Biochemist: The target is dynein light chain: MSEDMQQEAVEVAQEAMDKYNIEKEIAHHIKKEFDARKGATWHCIVGRNFGSFVTHETKHFIYFYLGHCAILLFKTQ

The starting nanobody, numbered sequentially along its chain, is: QVQLVESGGGLVQAGGSLRLSCAASGFTSPILLTAWYRQAPGKEREWVAAITTRKGFTKYADSVKGRFTISRDNAKNTVYLQMNSLKPEDTAVYYCYVFSGEQYWGQGTQVTVSA

In silico complex, binder last:
């Protein structure tokens, strides 16, 4: 993921966590923003403790902690 | 060689203050955010505070809001946690977390608050 896109992911995630408290709503906001800005199809998972195994487009995957949440964001297709 | 060096921990009486530092070096990608987490014995690691690098947005856990302040010195690539009005429940190992495309954790610094 490019440096500009990584910065955008962090900022969109911060905006989502400022607006929403429920993990599902945070994930929905991030996914919708990235679909709108970068084209479909993005997927987002927000939670505290989860395992994941996903297939994604090359260089379209990011995973980081922000506050009490872990945020996984990636693109398919 | 990415390095995160935490310092400033120690023993302090309840009501006292400490300032933690997290000095970052060796990063080849931009640091996007820095955070402090803490872990008391027998408990899960919990988030304390975060700061974003570009815009400097800060956020705090409810348990420390109003007592702790996170700040960043861009020139030194160092993040600080000013801890005031310390309570025995603040006793923990404090870890620096840095995200720069990959995740990095410091080794931890012990903070002990006596009654």
């Amino acid at each position: 993921m490019s440096e500009d896109m990584q910065q955008e992911a962090v900022e969109v995630a911060q905006e989502a966590m400022d607006k929403y408290n429920i993990e599902k709503e945070i994930a929905h906001h991030i996914k919708k923003e990235f679909d709108a800005r970068k084209g479909a199809t993005w997927h987002c998972i927000v939670g505290r403790n989860f395992g994941s195994f996903v297939t994604h487009e090359t260089k379209h995957f990011i995973y980081f902690y922000l506050g009490h949440c872990a945020i996984l964001l990636f693109k398919t297709q | 060689q990415v390095q995160l060096v935490e310092s400033g921990g120690g023993l302090v009486q309840a009501g006292g203050s400490l300032r933690l530092s997290c000095a970052a070096s060796g990063f080849t990608s931009p640091i996007l955010l820095t955070a402090w987490y803490r872990q008391a014995p027998g408990k899960e690691r919990e988030w304390v505070a975060a700061i974003t690098t570009r815009k400097g947005f800060t956020k705090y856990a409810d348990s420390v809001k109003g007592r702790f302040t996170i700040s960043r010195d861009n020139a030194k690539n160092t993040v600080y946690l000013q801890m005031n009005s310390l309570k025995p429940e603040d006793t923990a190992v404090y870890y620096c977390y840095v995200f720069s495309g990959e995740q990095y954790w410091g080794q931890g610094t012990q903070v002990t608050v006596s009654a």

Structural biologist: Every structure and outcome here is a computed prediction, untested by experiment.

Biochemist: What does Tyr97Thr/Phe99Leu do in the nanobody's CDR3?

Structural biologist: It scores far below the parent. Tyr97 lay against target Tyr65 and hydrogen-bonded to its backbone; threonine makes no lasting contact. Phe99 bridged the target's helical Val10 and strand residues Ile62 and Phe64, whereas leucine reaches only Phe64. Both losses probably matter.

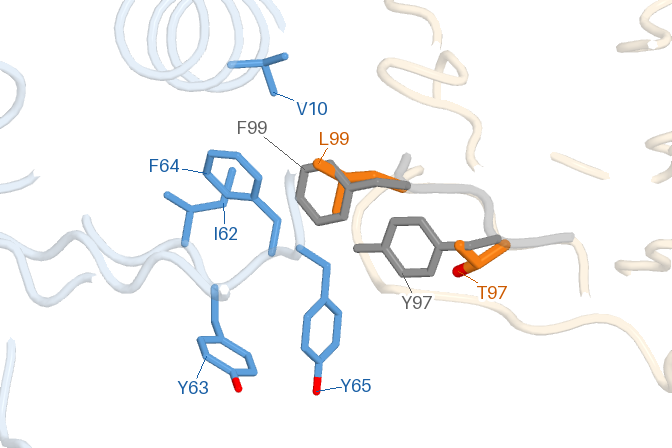
Tyr97Thr/Phe99Leu near target Val10, Phe64 and Tyr65, with old side chains gray, new ones orange and target residues blue. Dashes in these pictures mark polar contacts in a single prediction; the text follows the consensus of the predictions, so the two can differ.

Biochemist: And Ser29Gly/Phe99Leu?

Structural biologist: This mutant scores below the parent. In CDR1, glycine gives up serine's faint touch on target Glu3. Leu99 again keeps only Phe64, suggesting it cannot fill the hydrophobic space the ring occupied.

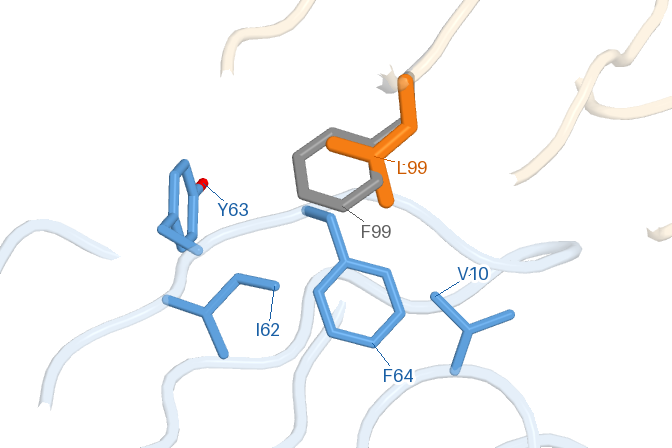
Phe99Leu beside target Val10, Ile62 and Phe64.

Biochemist: What about Tyr97Trp/Phe99Asn?

Structural biologist: Far below the parent. No reliable binding arrangement emerges, so the new contacts are unknown. Tryptophan might crowd target Tyr65, and polar asparagine seems ill suited to Phe99's greasy surroundings.

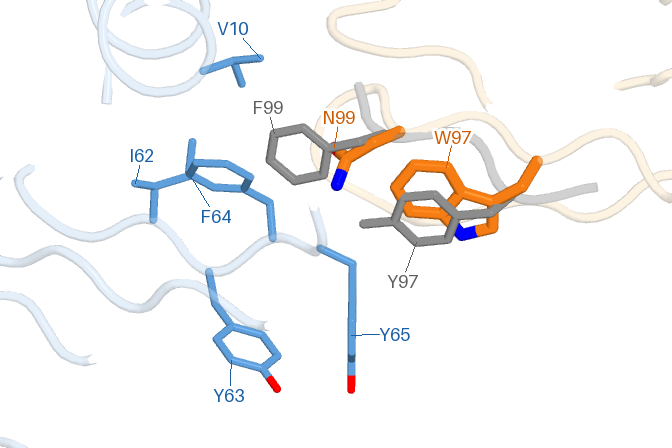
Tyr97Trp/Phe99Asn with target Ile62, Phe64 and Tyr65.

Biochemist: How does Ser29Thr/Gly101Val fare?

Structural biologist: It comes in below the parent. Thr29 drifts from target Glu3, while Val101 in CDR3 grazes target Gln6 as glycine did. These small changes don't explain the drop.

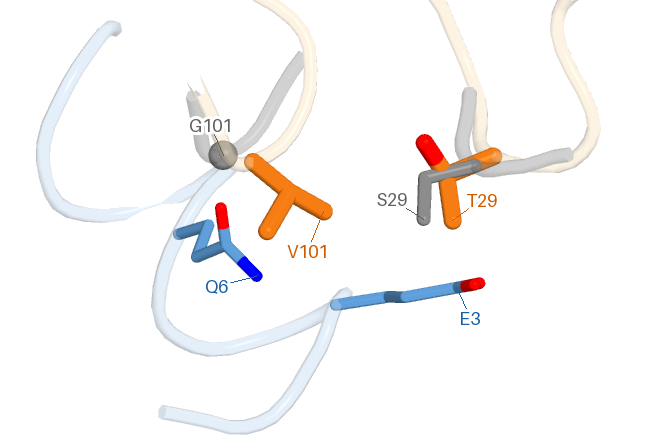
Ser29Thr/Gly101Val near target Glu3 and Gln6.

Biochemist: And Thr52Lys/Phe99Val?

Structural biologist: The score falls far below the parent's. Lys52 in CDR2 only skims the target helix, like threonine, forming no salt bridge with nearby Glu11. Val99 scarcely reaches target Phe64 and loses Val10 and Ile62, the likelier cause.

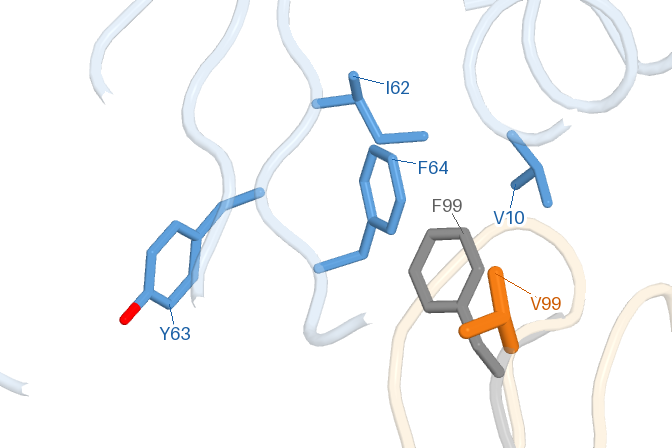
Phe99Val facing target Val10, Ile62 and Phe64.

Biochemist: What happens with Ser100Asn/Gly101Gln in CDR3?

Structural biologist: It scores below the parent. Both original residues brushed target Gln6. Asn100 still does, and Gln101 rests on it and adds a backbone hydrogen bond. But binder Phe99 loses target Val10, which may outweigh that gain.

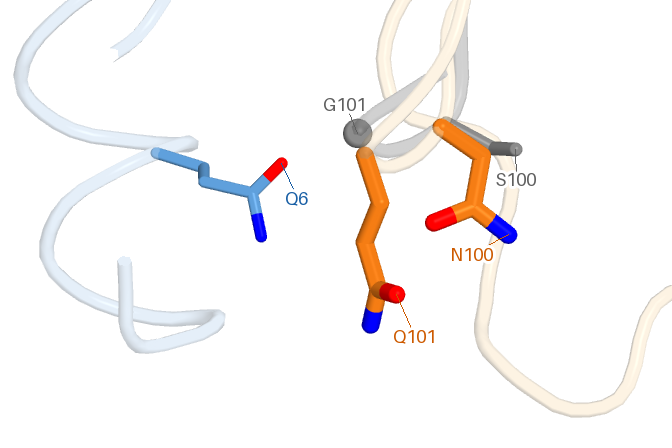
Ser100Asn/Gly101Gln beside target Gln6.

Biochemist: Tyr97Asp/Ser100Gln?

Structural biologist: That lands far below the parent. Neither new residue holds a target contact, and the nanobody's framework Trp105 also leaves target Tyr65. A short, charged aspartate is probably a poor substitute for a ring against that aromatic surface.

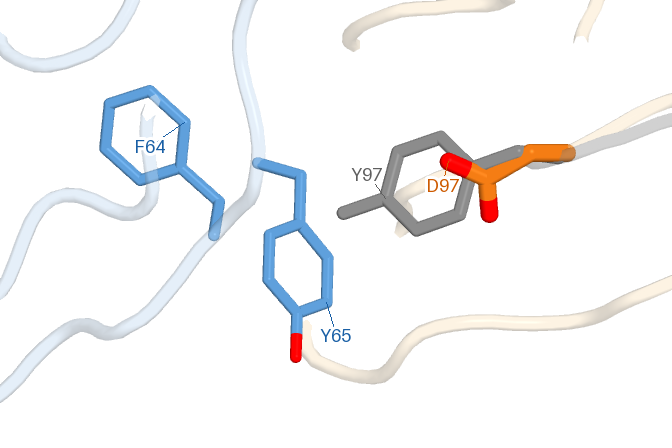
Tyr97Asp near target Phe64 and Tyr65.

Biochemist: What does Phe99Asn/Gln103Asp give?

Structural biologist: A score far below the parent's. Asn99 retains only target Phe64. Asp103 in CDR3 leans on target Tyr65, giving up glutamine's hydrogen bond to the Tyr63 backbone. A new salt bridge from binder Arg54 to target Asp4 apparently cannot compensate.

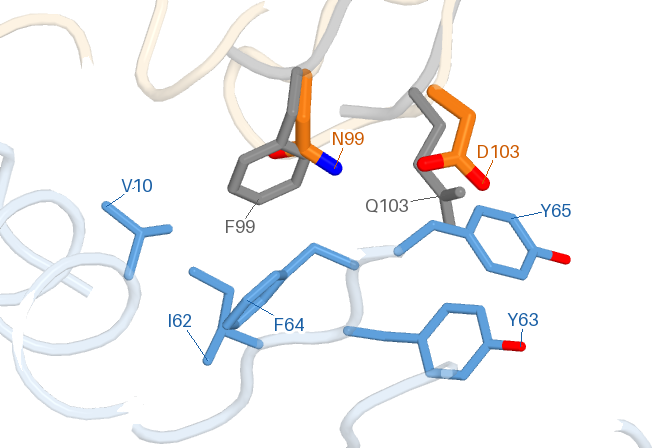
Phe99Asn/Gln103Asp along target Tyr63, Phe64 and Tyr65.

Biochemist: And Tyr97Gln/Phe99Val?

Structural biologist: The mutant scores far below the parent, and its placement on the target is uncertain. Removing both rings plausibly leaves too little to grip the target strand.

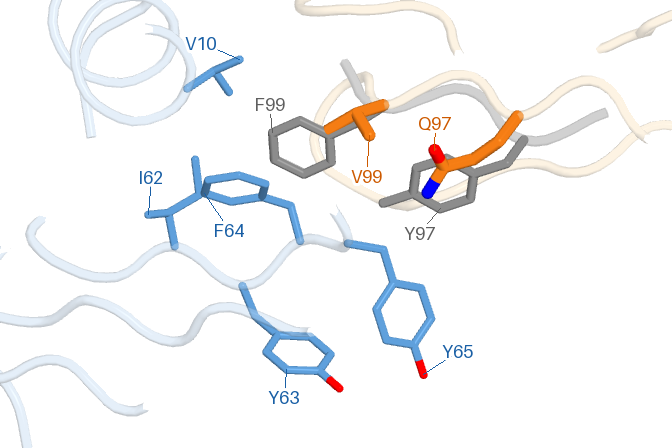
Tyr97Gln/Phe99Val with target Ile62, Phe64 and Tyr65.

Biochemist: How about Arg54Ser/Tyr97Leu?

Structural biologist: Below the parent. Ser54 in CDR2 keeps arginine's contact with target Gln7 and adds a hydrogen bond. Leu97 still lies against target Tyr65, but its side chain cannot hydrogen-bond, and binder Gln103 takes over that backbone link. This partial rescue may limit the damage.

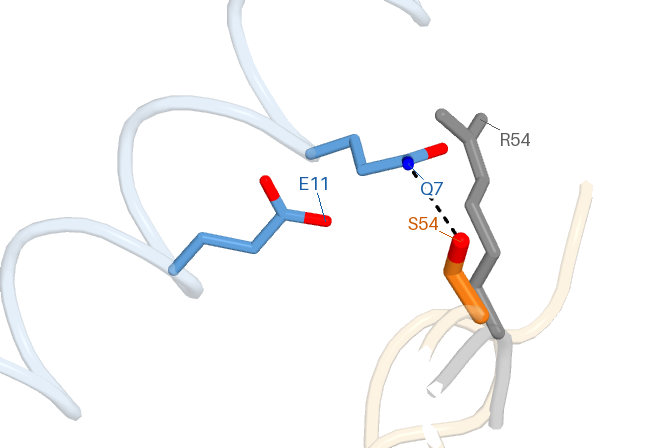
Arg54Ser near target Gln7 and Glu11.

Biochemist: What comes of Leu33Tyr/Gly101Gln?

Structural biologist: It scores below the parent. Tyr33 in CDR1 preserves leucine's contact with target Leu66 and hydrogen-bonds to the backbone of Gly67 in a target loop. Gln101 bonds through its backbone to target Gln6. These gains leave the decline unexplained.

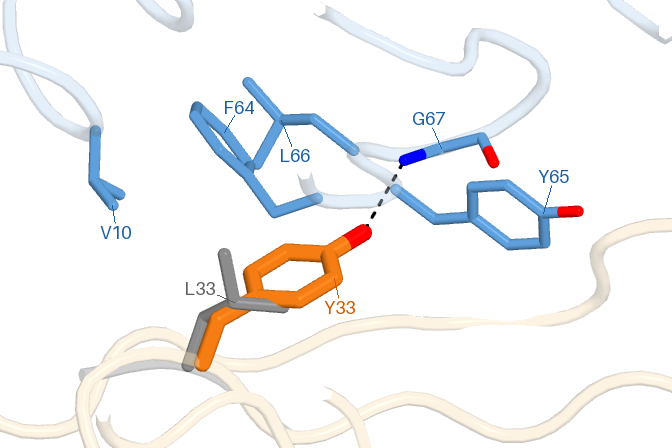
Leu33Tyr beside target Leu66 and Gly67.

Biochemist: And Ser29Asn/Phe99Trp?

Structural biologist: This one sits far below the parent, with no trustworthy model of the complex. Tryptophan may be too bulky between target Val10 and Phe64, though Asn29 could contribute.

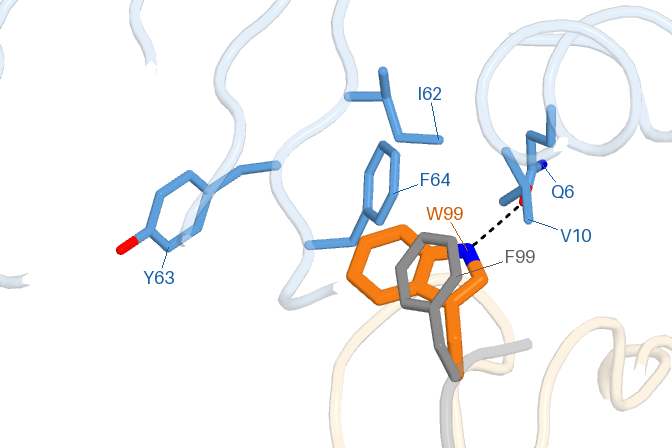
Phe99Trp with target Val10, Ile62 and Phe64.

Biochemist: What about Gly101Arg/Gln103Asp?

Structural biologist: Its score is below the parent's. Arg101 gains a backbone hydrogen bond to target Gln6, but Asp103 loses the one to target Tyr63, and binder Phe99 slips off target Val10. Every replacement of Gly101 so far accompanies a decline, so perhaps the loop needs its flexibility.

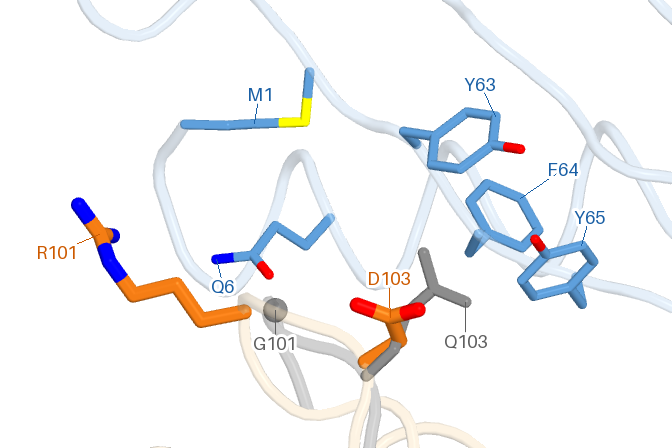
Gly101Arg/Gln103Asp near target Gln6, Tyr63 and Tyr65.

Biochemist: How does Leu32Lys/Gln103Leu do?

Structural biologist: It scores above the parent and takes its place. In CDR1, Leu32 touched target Gln6, Gln7 and Val10. Lysine gives up Val10 but adds a salt bridge to Glu3 and a hydrogen bond to Gln6, suiting this polar end of the helix. Binder Ser29 now bonds to Glu3 too. Leu103 trades glutamine's hydrogen bond for nonpolar contact with target Tyr63, Phe64 and Tyr65. Either replacement could drive the gain.

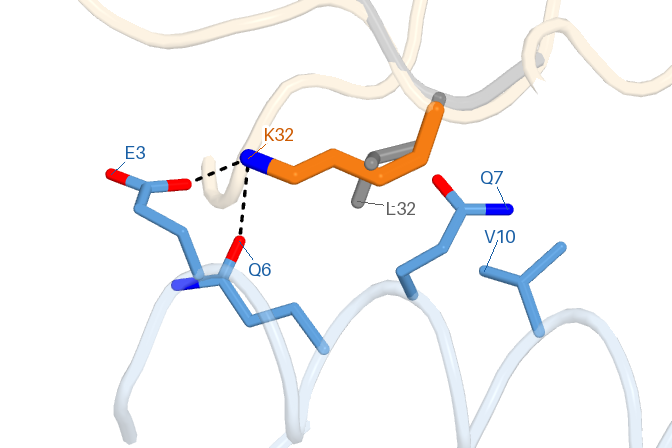
Leu32Lys beside target Glu3, Gln6, Gln7 and Val10.

Biochemist: On that parent, what does Leu33Ile/Phe57Lys do?

Structural biologist: The mutant scores above it, and both replacements carry forward. Leu33 touched target Leu66; isoleucine, branched differently, also reaches Val10 and Phe64, apparently filling the hydrophobic patch better. Lys57 in CDR2 rests on target Gln14 as phenylalanine did, while its charged tip pairs with Asp18. Their contributions can't be separated.

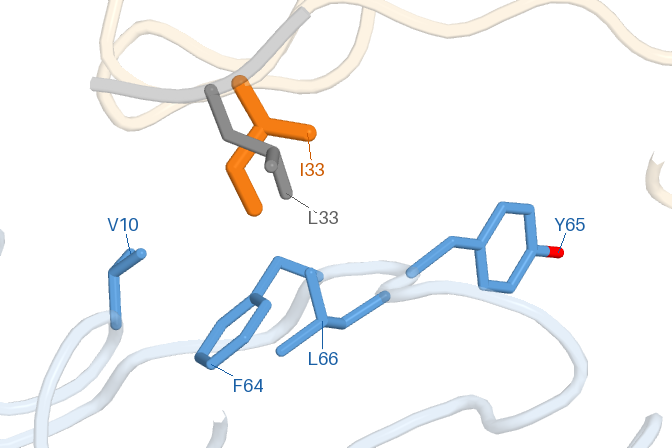
Leu33Ile among target Val10, Phe64 and Leu66.

Biochemist: And Lys55Ser/Phe99Ile?

Structural biologist: Far below the parent, without a dependable docked structure. Lys55 in CDR2 only grazed target Glu11, so I suspect the loss of Phe99's ring. Being hydrophobic seems insufficient there without the matching shape.

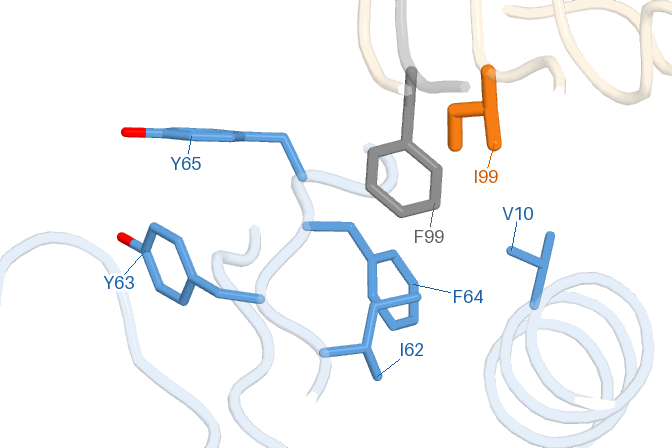
Phe99Ile with target Val10, Ile62 and Phe64.

Biochemist: What about Ser29Arg/Pro30Ala in CDR1?

Structural biologist: It scores about level with the parent, which stays. Arg29 loses serine's hydrogen bond to target Glu3, while Ala30 swaps proline's packing for a backbone hydrogen bond to that glutamate. Unlike proline, alanine has an amide hydrogen to donate, and the changes may cancel.

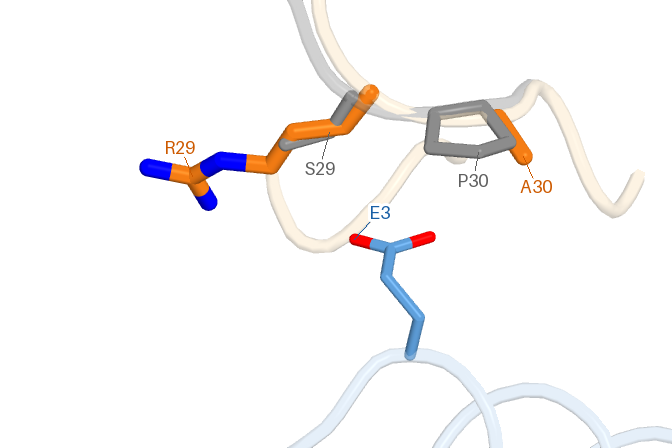
Ser29Arg/Pro30Ala beside target Glu3.

Biochemist: And Pro30Tyr/Lys59Leu?

Structural biologist: This scores above the parent and replaces it. Tyr30 only brushes target Glu3 and Gln7, where proline sat against Glu3. Leu59 in CDR2 abandons lysine's salt bridge to target Asp18 and settles on Gln14. With binder Lys57 already pairing with Asp18, a second positive charge may have been redundant, though neither replacement is isolated.

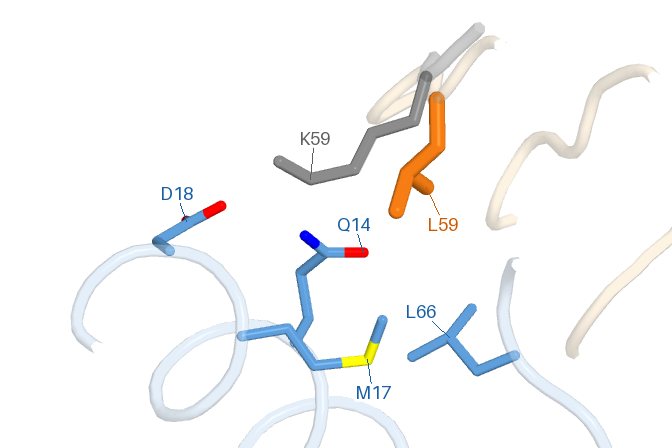
Lys59Leu near target Gln14, Met17 and Asp18.

Biochemist: Which design is best overall?

Structural biologist: That last mutant, Pro30Tyr/Leu32Lys/Leu33Ile/Phe57Lys/Lys59Leu/Gln103Leu. It scores far above the starting nanobody, with a confidently predicted interface: QVQLVESGGGLVQAGGSLRLSCAASGFTSYIKITAWYRQAPGKEREWVAAITTRKGKTLYADSVKGRFTISRDNAKNTVYLQMNSLKPEDTAVYYCYVFSGELYWGQGTQVTVSA

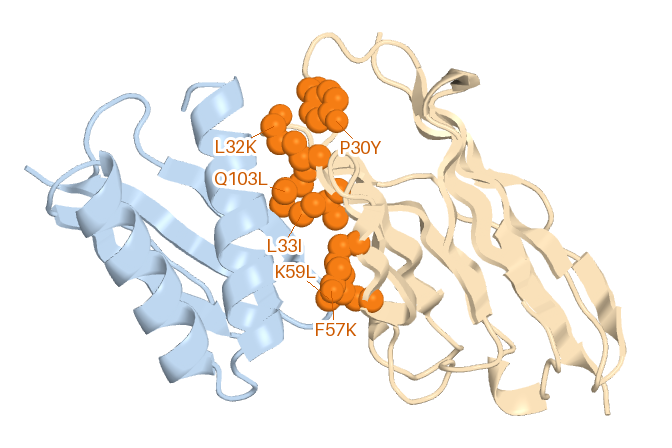
The final complex, with the target pale blue, the nanobody pale orange and side chains differing from the start as orange spheres.

Biochemist: So what does this target want from a binder?

Structural biologist: The predictions favor a hydrophobic center with polar partners around it. Binder Phe99 and Ile33 cover target Val10, Ile62, Phe64 and Leu66. Binder Tyr97 and Trp105 lie against target Tyr65, with Tyr97 also bonding to its backbone, and Leu103 meets target Tyr63. Framework Tyr37 and Trp47 hold the target loop at Gly67.

Along the target helix, they favor long, positive side chains facing acids: binder Lys32 with Glu3, Arg54 with Glu11 and Lys57 with Asp18, alongside nonpolar Leu59 on Gln14.

They disfavor replacing binder Phe99 or Tyr97, enlarging Gly101 or putting aspartate at 103, although each was seen only with a second replacement. Extra hydrogen bonds at the rim appear to be no substitute for a well-filled center.